# Minibinder design against a VapC45 PIN like domain-containing protein

The target is a VapC45 PIN like domain-containing protein from Hyphomicrobiales.

Target sequence: MKLLFDNNVSPKVARAIGQLLDEGDVSVPLREKFSQSTRDVEWITALGSEGGWAVISGDLRITKNKGERLAWLSTDLVGFFMEPALARLSPREQTARLLLKLPDIETQISLISGPALFSLPIGNNSRLKQI

Starting binder sequence: SSYYAKVIRVLMSQLRSMRPDRRRRRELRRRLRRRRRSGEESEEAAEDDEEEIEWLEEVERSDEELFEALKKMVEKLARAEAAA

Co-folded model of the target and the binder:
Amino acid sequence: MKLLFDNNVSPKVARAIGQLLDEGDVSVPLREKFSQSTRDVEWITALGSEGGWAVISGDLRITKNKGERLAWLSTDLVGFFMEPALARLSPREQTARLLLKLPDIETQISLISGPALFSLPIGNNSRLKQI
Amino acid sequence: SSYYAKVIRVLMSQLRSMRPDRRRRRELRRRLRRRRRSGEESEEAAEDDEEEIEWLEEVERSDEELFEALKKMVEKLARAEAAA
């Protein structure tokens, strides 16, 4: 599994999650893979061209902006977008919730080939909602 | 050895470190509720306070879920070790 965390998620979260992944799995902050000047459409397109990536985002804007959403739907990316309640929490509090959700995230990635956009609610539930 | 054992260790540490944040949020919620009851704020300020109270309550519910999930994981690990 290869996870990319967008710029709205602290690299501390990406590092903490990465320490608990299996060998061969990857957890990368977006700013370590792309320059800070890279626009959302640009990294979405590039990541989709590589293949095999899933994204955890702290920003629902991609799901609502027509151009960015269309770019996403032109890839095979599977994305998990934090709802505002979760996005407002500190990195350590986000990490705790993400650790509980990680098995469900892995399951969704294994079951679908993308494109897909899911919401990540703050609550711990067994189902992620597609949006 | 297992994902659950690693996650339990991390979660116990994180929950301990989150205590000041949780205390601060509970105090803020009490303060906002007192302000709402006083009726001294404008309609716009009252609406903002209600939205903040709702978020604080949502976070508190998710904290309870987190504690319950940790409890279940500890119980599962204990059963697995007893069966071995």
């Amino acid at each position: 599994m290869k996870l990319l965390f967008d710029n709205n998620v602290s690299p501390k979260v990406a590092r903490a999650i990465g320490q608990l992944l299996d060998e061969g799995d990857v957890s990368v902050p977006l700013r370590e893979k792309f320059s800070q000047s890279t626009r959302d459409v640009e990294w979405i397109t590039a990541l989709g061209s590589e293949g095999g990536w899933a994204v955890i985002s702290g920003d629902l804007r991609i799901t609502k902006n027509k151009g960015e959403r269309l770019a996403w739907l032109s890839t095979d990316l599977v994305g998990f977008f934090m709802e505002p309640a979760l996005a407002r929490l500190s990195p350590r509090e986000q990490t705790a919730r993400l650790l509980l959700k990680l098995p469900d995230i892995e399951t969704q990635i294994s079951l679908i080939s993308g494109p897909a956009l899911f919401s990540l609610p703050i609550g711990n539930n067994s189902r992620l909602k597609q949006i | 050895s297992s994902y659950y054992a690693k996650v339990i260790r991390v979660l116990m540490s994180q929950l301990r470190s989150m205590r000041p944040d949780r205390r601060r949020r509970r105090e803020l919620r009490r303060r906002l509720r007192r302000r709402r009851r006083s009726g001294e704020e404008s309609e716009e300020a009252a609406e903002d306070d209600e939205e903040e109270i709702e978020w604080l309550e949502e976070v508190e519910r998710s904290d309870e879920e987190l504690f319950e999930a940790l409890k279940k994981m500890v119980e599962k690990l204990a059963r697995a070790e007893a069966a071995a």

All structures and binding outcomes here are computed predictions; none has been measured.

## Mutant 1

With Y3→R/S62→D/L66→V, the binder is predicted to bind far worse. In the start, Y3 hydrogen-bonds to the target's L99 backbone, S62 hydrogen-bonds to target R97, and L66 rests against target A96 and L100. The mutant cannot be placed reliably, so its contacts are unknown. The start remains the parent sequence.

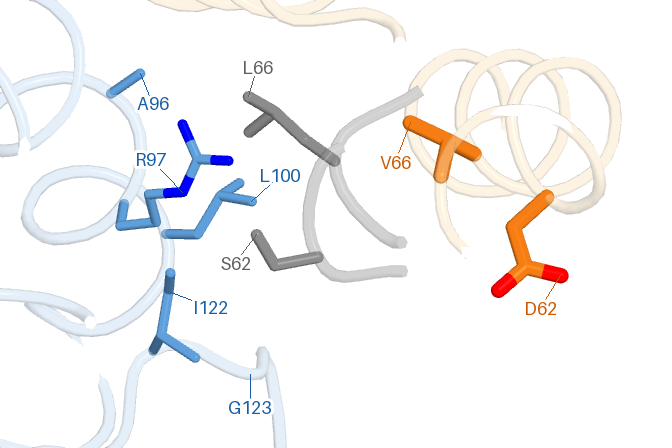
S62→D and L66→V overlaid on the parent's pose near target A96, R97, L100 and I122, with old side chains gray, new ones orange and target residues blue. Each close-up shows one of several predicted models, with close polar atoms joined by dashes; only those that persist from model to model count as bonds in the text.

## Mutant 2

Predicted affinity falls with Q14→I/L66→V, and the parent sequence stays. On the binder's first helix, I14 keeps glutamine's contact with target R92 and adds A96. On the second, the shorter V66 still meets target L100 but trades A96 for R97. Binder Y3 also loses its hold on target L99, L102 and P103, which may outweigh the gains.

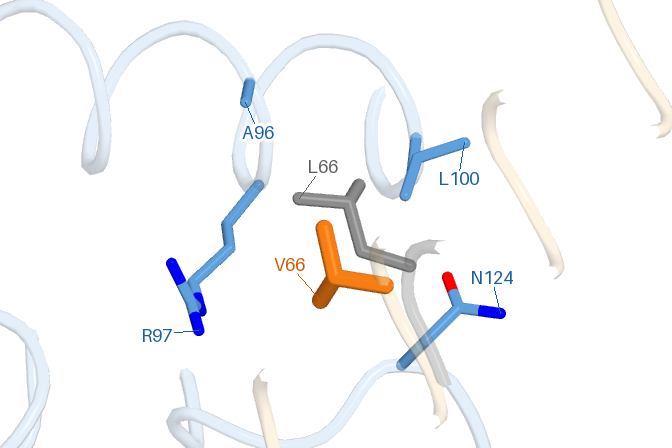
L66→V beside target A96, R97 and L100.

## Mutant 3

R25→K/S62→A is predicted to bind much worse and is dropped. The model finds no convincing complex. In the parent sequence, R25 forms a salt bridge with target E93, which lysine could in principle preserve. Alanine, however, has no hydroxyl to take over the hydrogen bond from S62 to target R97.

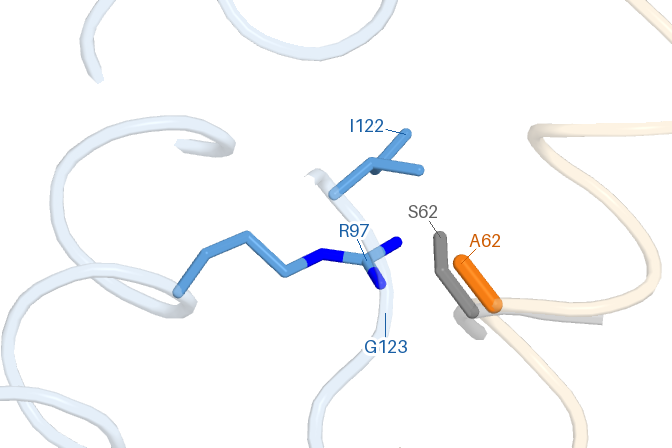
S62→A near target R97, I122 and G123.

## Mutant 4

K6→R/L11→F/R25→E lowers predicted affinity sharply, leaving the parent sequence in place. K6 originally leans on target L20, and L11 fits against target A96 and L100. With no dependable structure, the causes are conjecture: phenylalanine may crowd that nonpolar patch, and glutamate at binder position 25 would repel target E93 instead of pairing with it.

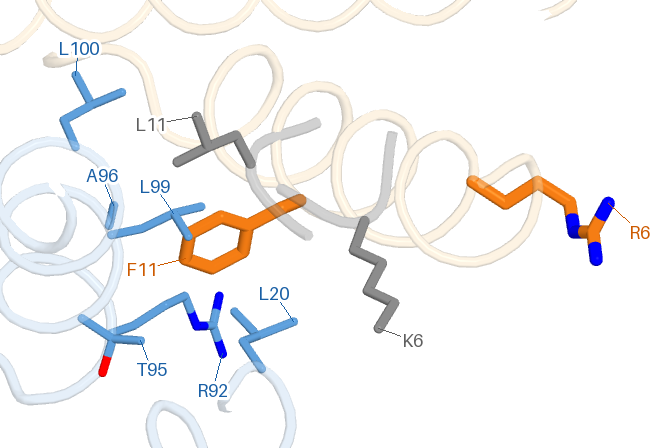
L11→F and K6→R near target L20, A96, L99 and L100.

## Mutant 5

The D21→E/K72→R mutant is predicted to bind better and becomes the parent sequence. D21 had a salt bridge with target R92 but sat close to the like-charged E93. E21 gives up the bridge and only grazes E93, while binder S17 gains a hydrogen bond to R92. R72 brushes target N124, where lysine had no lasting contact. Eased repulsion may help, but the two replacements cannot be separated.

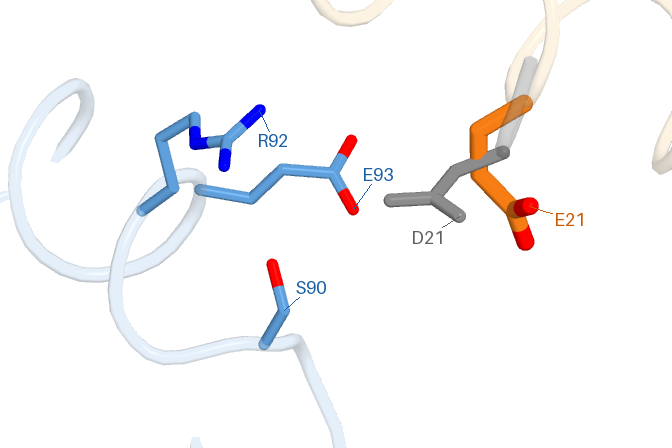
D21→E beside target S90, R92 and E93.

## Mutant 6

Predicted affinity drops steeply for S17→A/S62→D/L66→V, so it is not kept. A17 cannot hydrogen-bond to target R92. D62 bonds to the target's N124 backbone instead of engaging R97 and I122, despite a charge that might seem suited to arginine. V66 touches target R97 and leaves A96 and L100, suggesting that valine is too short to cover that nonpolar surface.

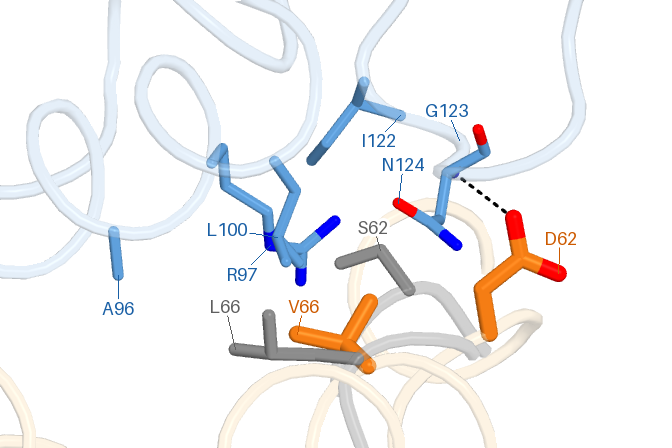
L66→V and S62→D near target A96, R97, L100, I122 and N124.

## Mutant 7

With Q14→I/L77→N, predicted affinity rises, and this mutant is the new parent sequence. Glutamine met only target R92, whereas the nonpolar I14 also reaches T95 and A96. Binder position 77 has no persistent target contact before or after. Binder S62 adds a hydrogen bond to the target's I122 backbone, and Y3 moves from target L99 and L102 to L20.

Broader burial at position 14 is a plausible source of the gain. If so, L66→V is the likelier liability in mutant 2, which also carried I14.

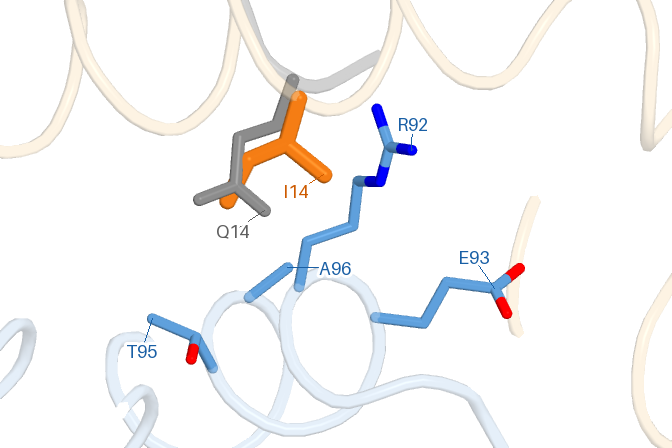
Q14→I against target R92, T95 and A96.

## Mutant 8

Y3→R/S62→D is predicted to bind far worse and is discarded. The replacements remove the aromatic ring lying against target L20 and the serine bonded to target R97 and the I122 backbone. No trustworthy binding mode emerges. Binder L66 is intact here, so a large predicted loss does not require the valine present in mutant 1.

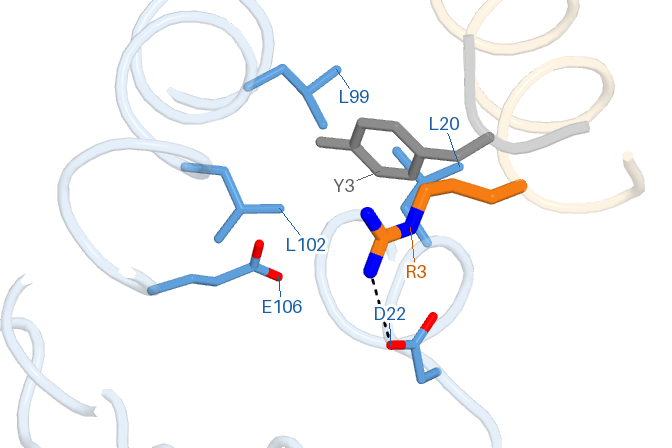
Y3→R near target L20, D22 and E106.

## Mutant 9

For E52→P/S62→P/E65→M, predicted affinity falls a long way, and the parent sequence stands. E52 had a salt bridge with target R88, S62 bonded to target R97 and I122, and E65 bonded to the target's N124 backbone. The new side chains are poorly equipped for these roles, and prolines could distort the second helix. The complex is too uncertain to check either idea.

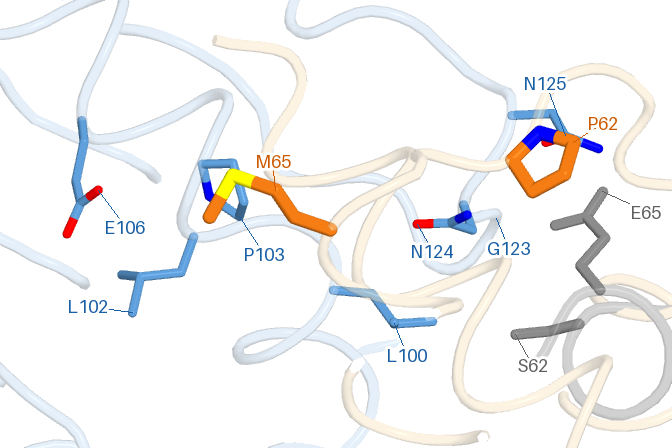
E65→M and S62→P overlaid on the parent's pose near target L100, G123, N124 and N125.

## Mutant 10

V10→E/D63→N/E65→H is predicted to bind much worse and goes no further. Its placement is unresolved, but the old contacts suggest why. Glutamate puts a charge where V10 met the nonpolar target L99. Asparagine removes the repulsion between D63 and target E93, but also the salt bridge with R97. Histidine may not reproduce the fit of E65 against target N124 and N125.

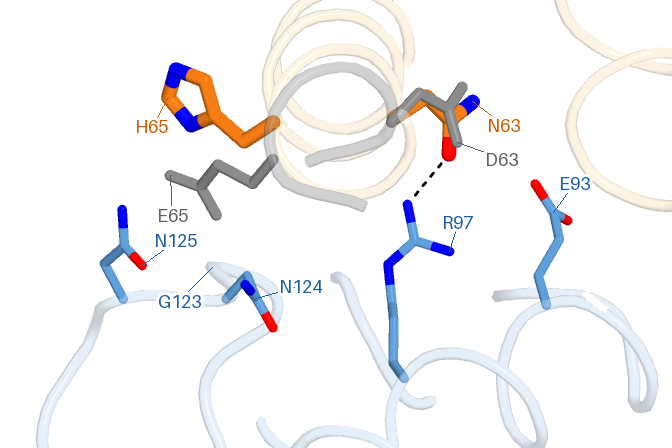
D63→N and E65→H near target E93, R97, N124 and N125.

## Mutant 11

Predicted affinity falls with V7→K/S62→E, and neither replacement is retained. K7 lies against target L20, which valine only skimmed. E62 leaves target R97 and I122 for G123 and N124, bonding to the N124 backbone as D62 did in mutant 6. The whole binder shifts, and its V10 loses target L99. An acidic side chain at position 62 seems unable to fill serine's role.

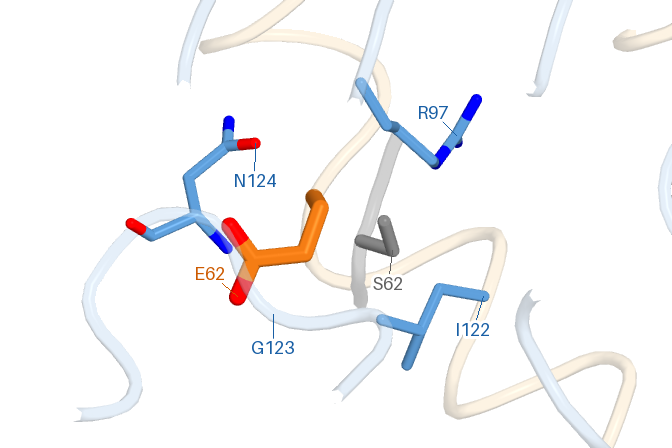
S62→E near target R97, I122, G123 and N124.

## Mutant 12

The Y3→W/R25→Q/E58→Y mutant is predicted to bind far worse, so the parent sequence is unchanged. W3 hydrogen-bonds to the target's L20 backbone and touches P103, and Y58 settles against target A85 and I122, which glutamate hardly reached. But neutral Q25 loses the salt bridge with target E93, binder S62 loses its bond to the I122 backbone, and binder L66 leaves A96. The added aromatic contacts apparently do not compensate.

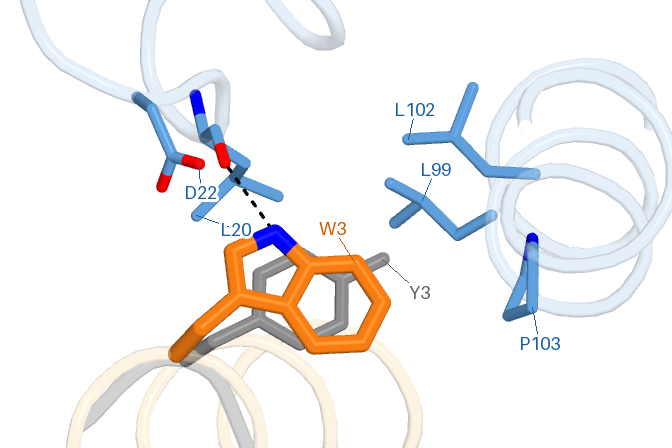
Y3→W near target L20, L99 and P103.

## Mutant 13

Y3→F/D63→Y brings a large fall in predicted affinity and is set aside. The model cannot settle on an arrangement. Phenylalanine keeps the ring that contacted target L20, lacking only the hydroxyl. Tyrosine at binder position 63 is the more drastic change, adding bulk and removing the charge paired with target R97, so it is the likelier cause.

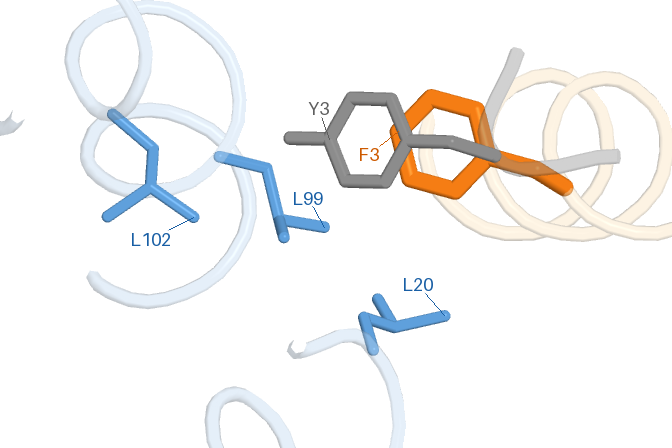
Y3→F overlaid on the parent's pose near target L20, L99 and L102.

## Mutant 14

Carrying V59→I/E65→Q, the binder is predicted to bind worse, and the parent sequence holds. I59 touches target L89 just as valine did. Q65 keeps the hydrogen bond to the target's N124 backbone, although it lacks glutamate's charge and its contact with N125. These small differences do not clearly explain the decline.

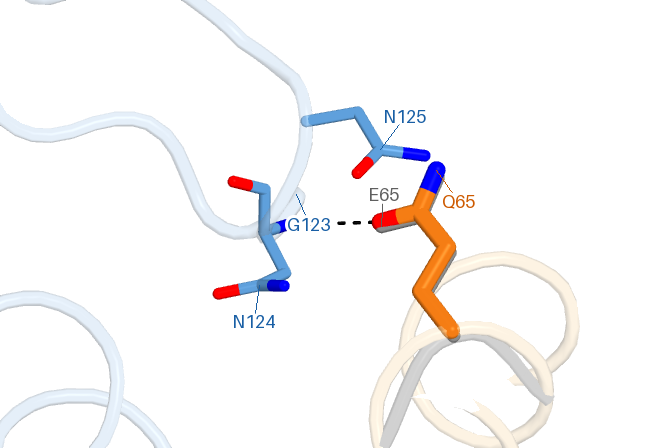
Q65, from E65→Q, beside target G123, N124 and N125.

## Mutant 15

Predicted affinity is far lower with E58→S/E65→R, which is not adopted. No credible complex is obtained. E58 had only marginal contact with target A85 and I122, so suspicion falls on binder position 65. Arginine reverses the charge there and cannot accept a hydrogen bond from the target's N124 backbone as glutamate can.

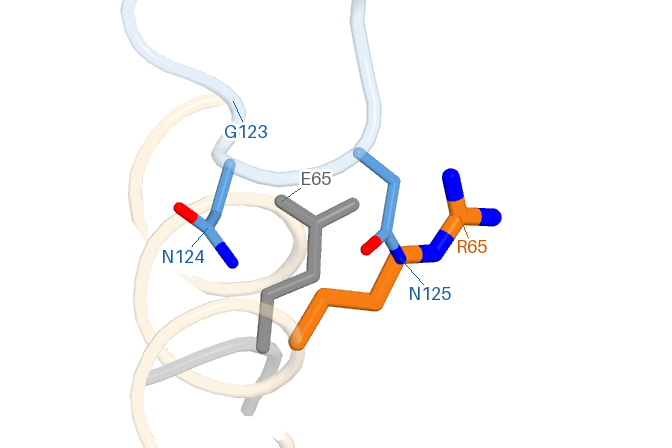
E65→R overlaid on the parent's pose near target G123, N124 and N125.

## Mutant 16

Y3→R/S13→D/R36→L is predicted to bind better and becomes the parent sequence. Tyrosine simply rested on target L20, whereas R3 hydrogen-bonds to its backbone and forms salt bridges with target D22 and E106. Binder V7 replaces K6 against L20, and binder L11 gains target L99. Positions 13 and 36 make no sustained target contact before or after.

Charge pairing by R3 is the most direct explanation, though it is not tested alone. Mutants 1 and 8 also carried R3, which points to their shared S62→D as the likely problem.

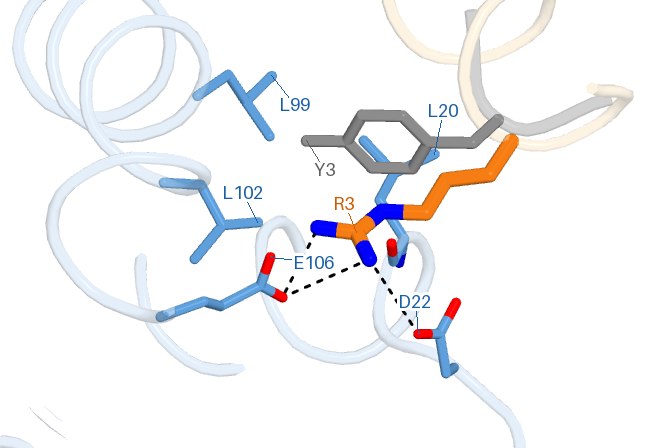
Y3→R beside target L20, D22 and E106.

## What the predictions favor

Mutant 16 is the best design overall and is predicted to bind far better than the start. It carries Y3→R/S13→D/Q14→I/D21→E/R36→L/K72→R/L77→N.

Final binder sequence: SSRYAKVIRVLMDILRSMRPERRRRRELRRRLRRRLRSGEESEEAAEDDEEEIEWLEEVERSDEELFEALKRMVEKNARAEAAA

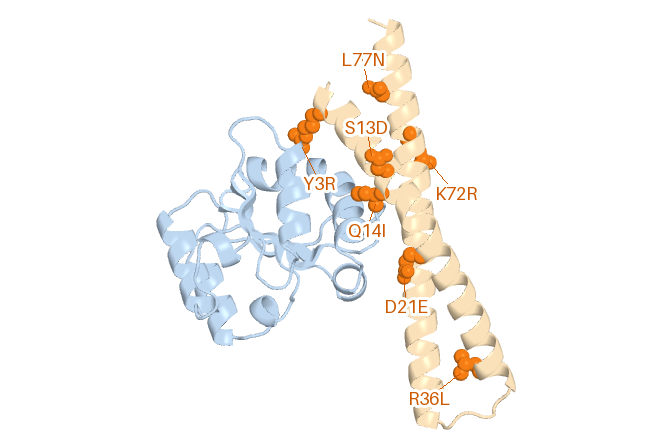
The final complex, with the target pale blue, the binder pale orange and side chains that differ from the start as orange spheres.

The predictions favor a nonpolar center, with binder V7, V10, L11, I14, L66 and A69 covering target L20, T95, A96, L99 and L100. Binder M18, W55 and V59 extend the interface over target R92, E93, A85 and L89.

Around this center, they favor matched charges: binder R3 with target D22 and E106, R25 with E93, E52 with R88, and D63 with R97. Small hydroxyl side chains suit binder positions 17 and 62, which bond to target R92 and R97, and glutamate suits position 65 beside the target's N124 loop.

The predictions argue against replacing binder S62, especially with an acid, and against shortening L66 or altering R25, D63 or E65. Every mutant that changes one of these is predicted to bind worse, although each also carries other replacements, so the individual costs remain inferred.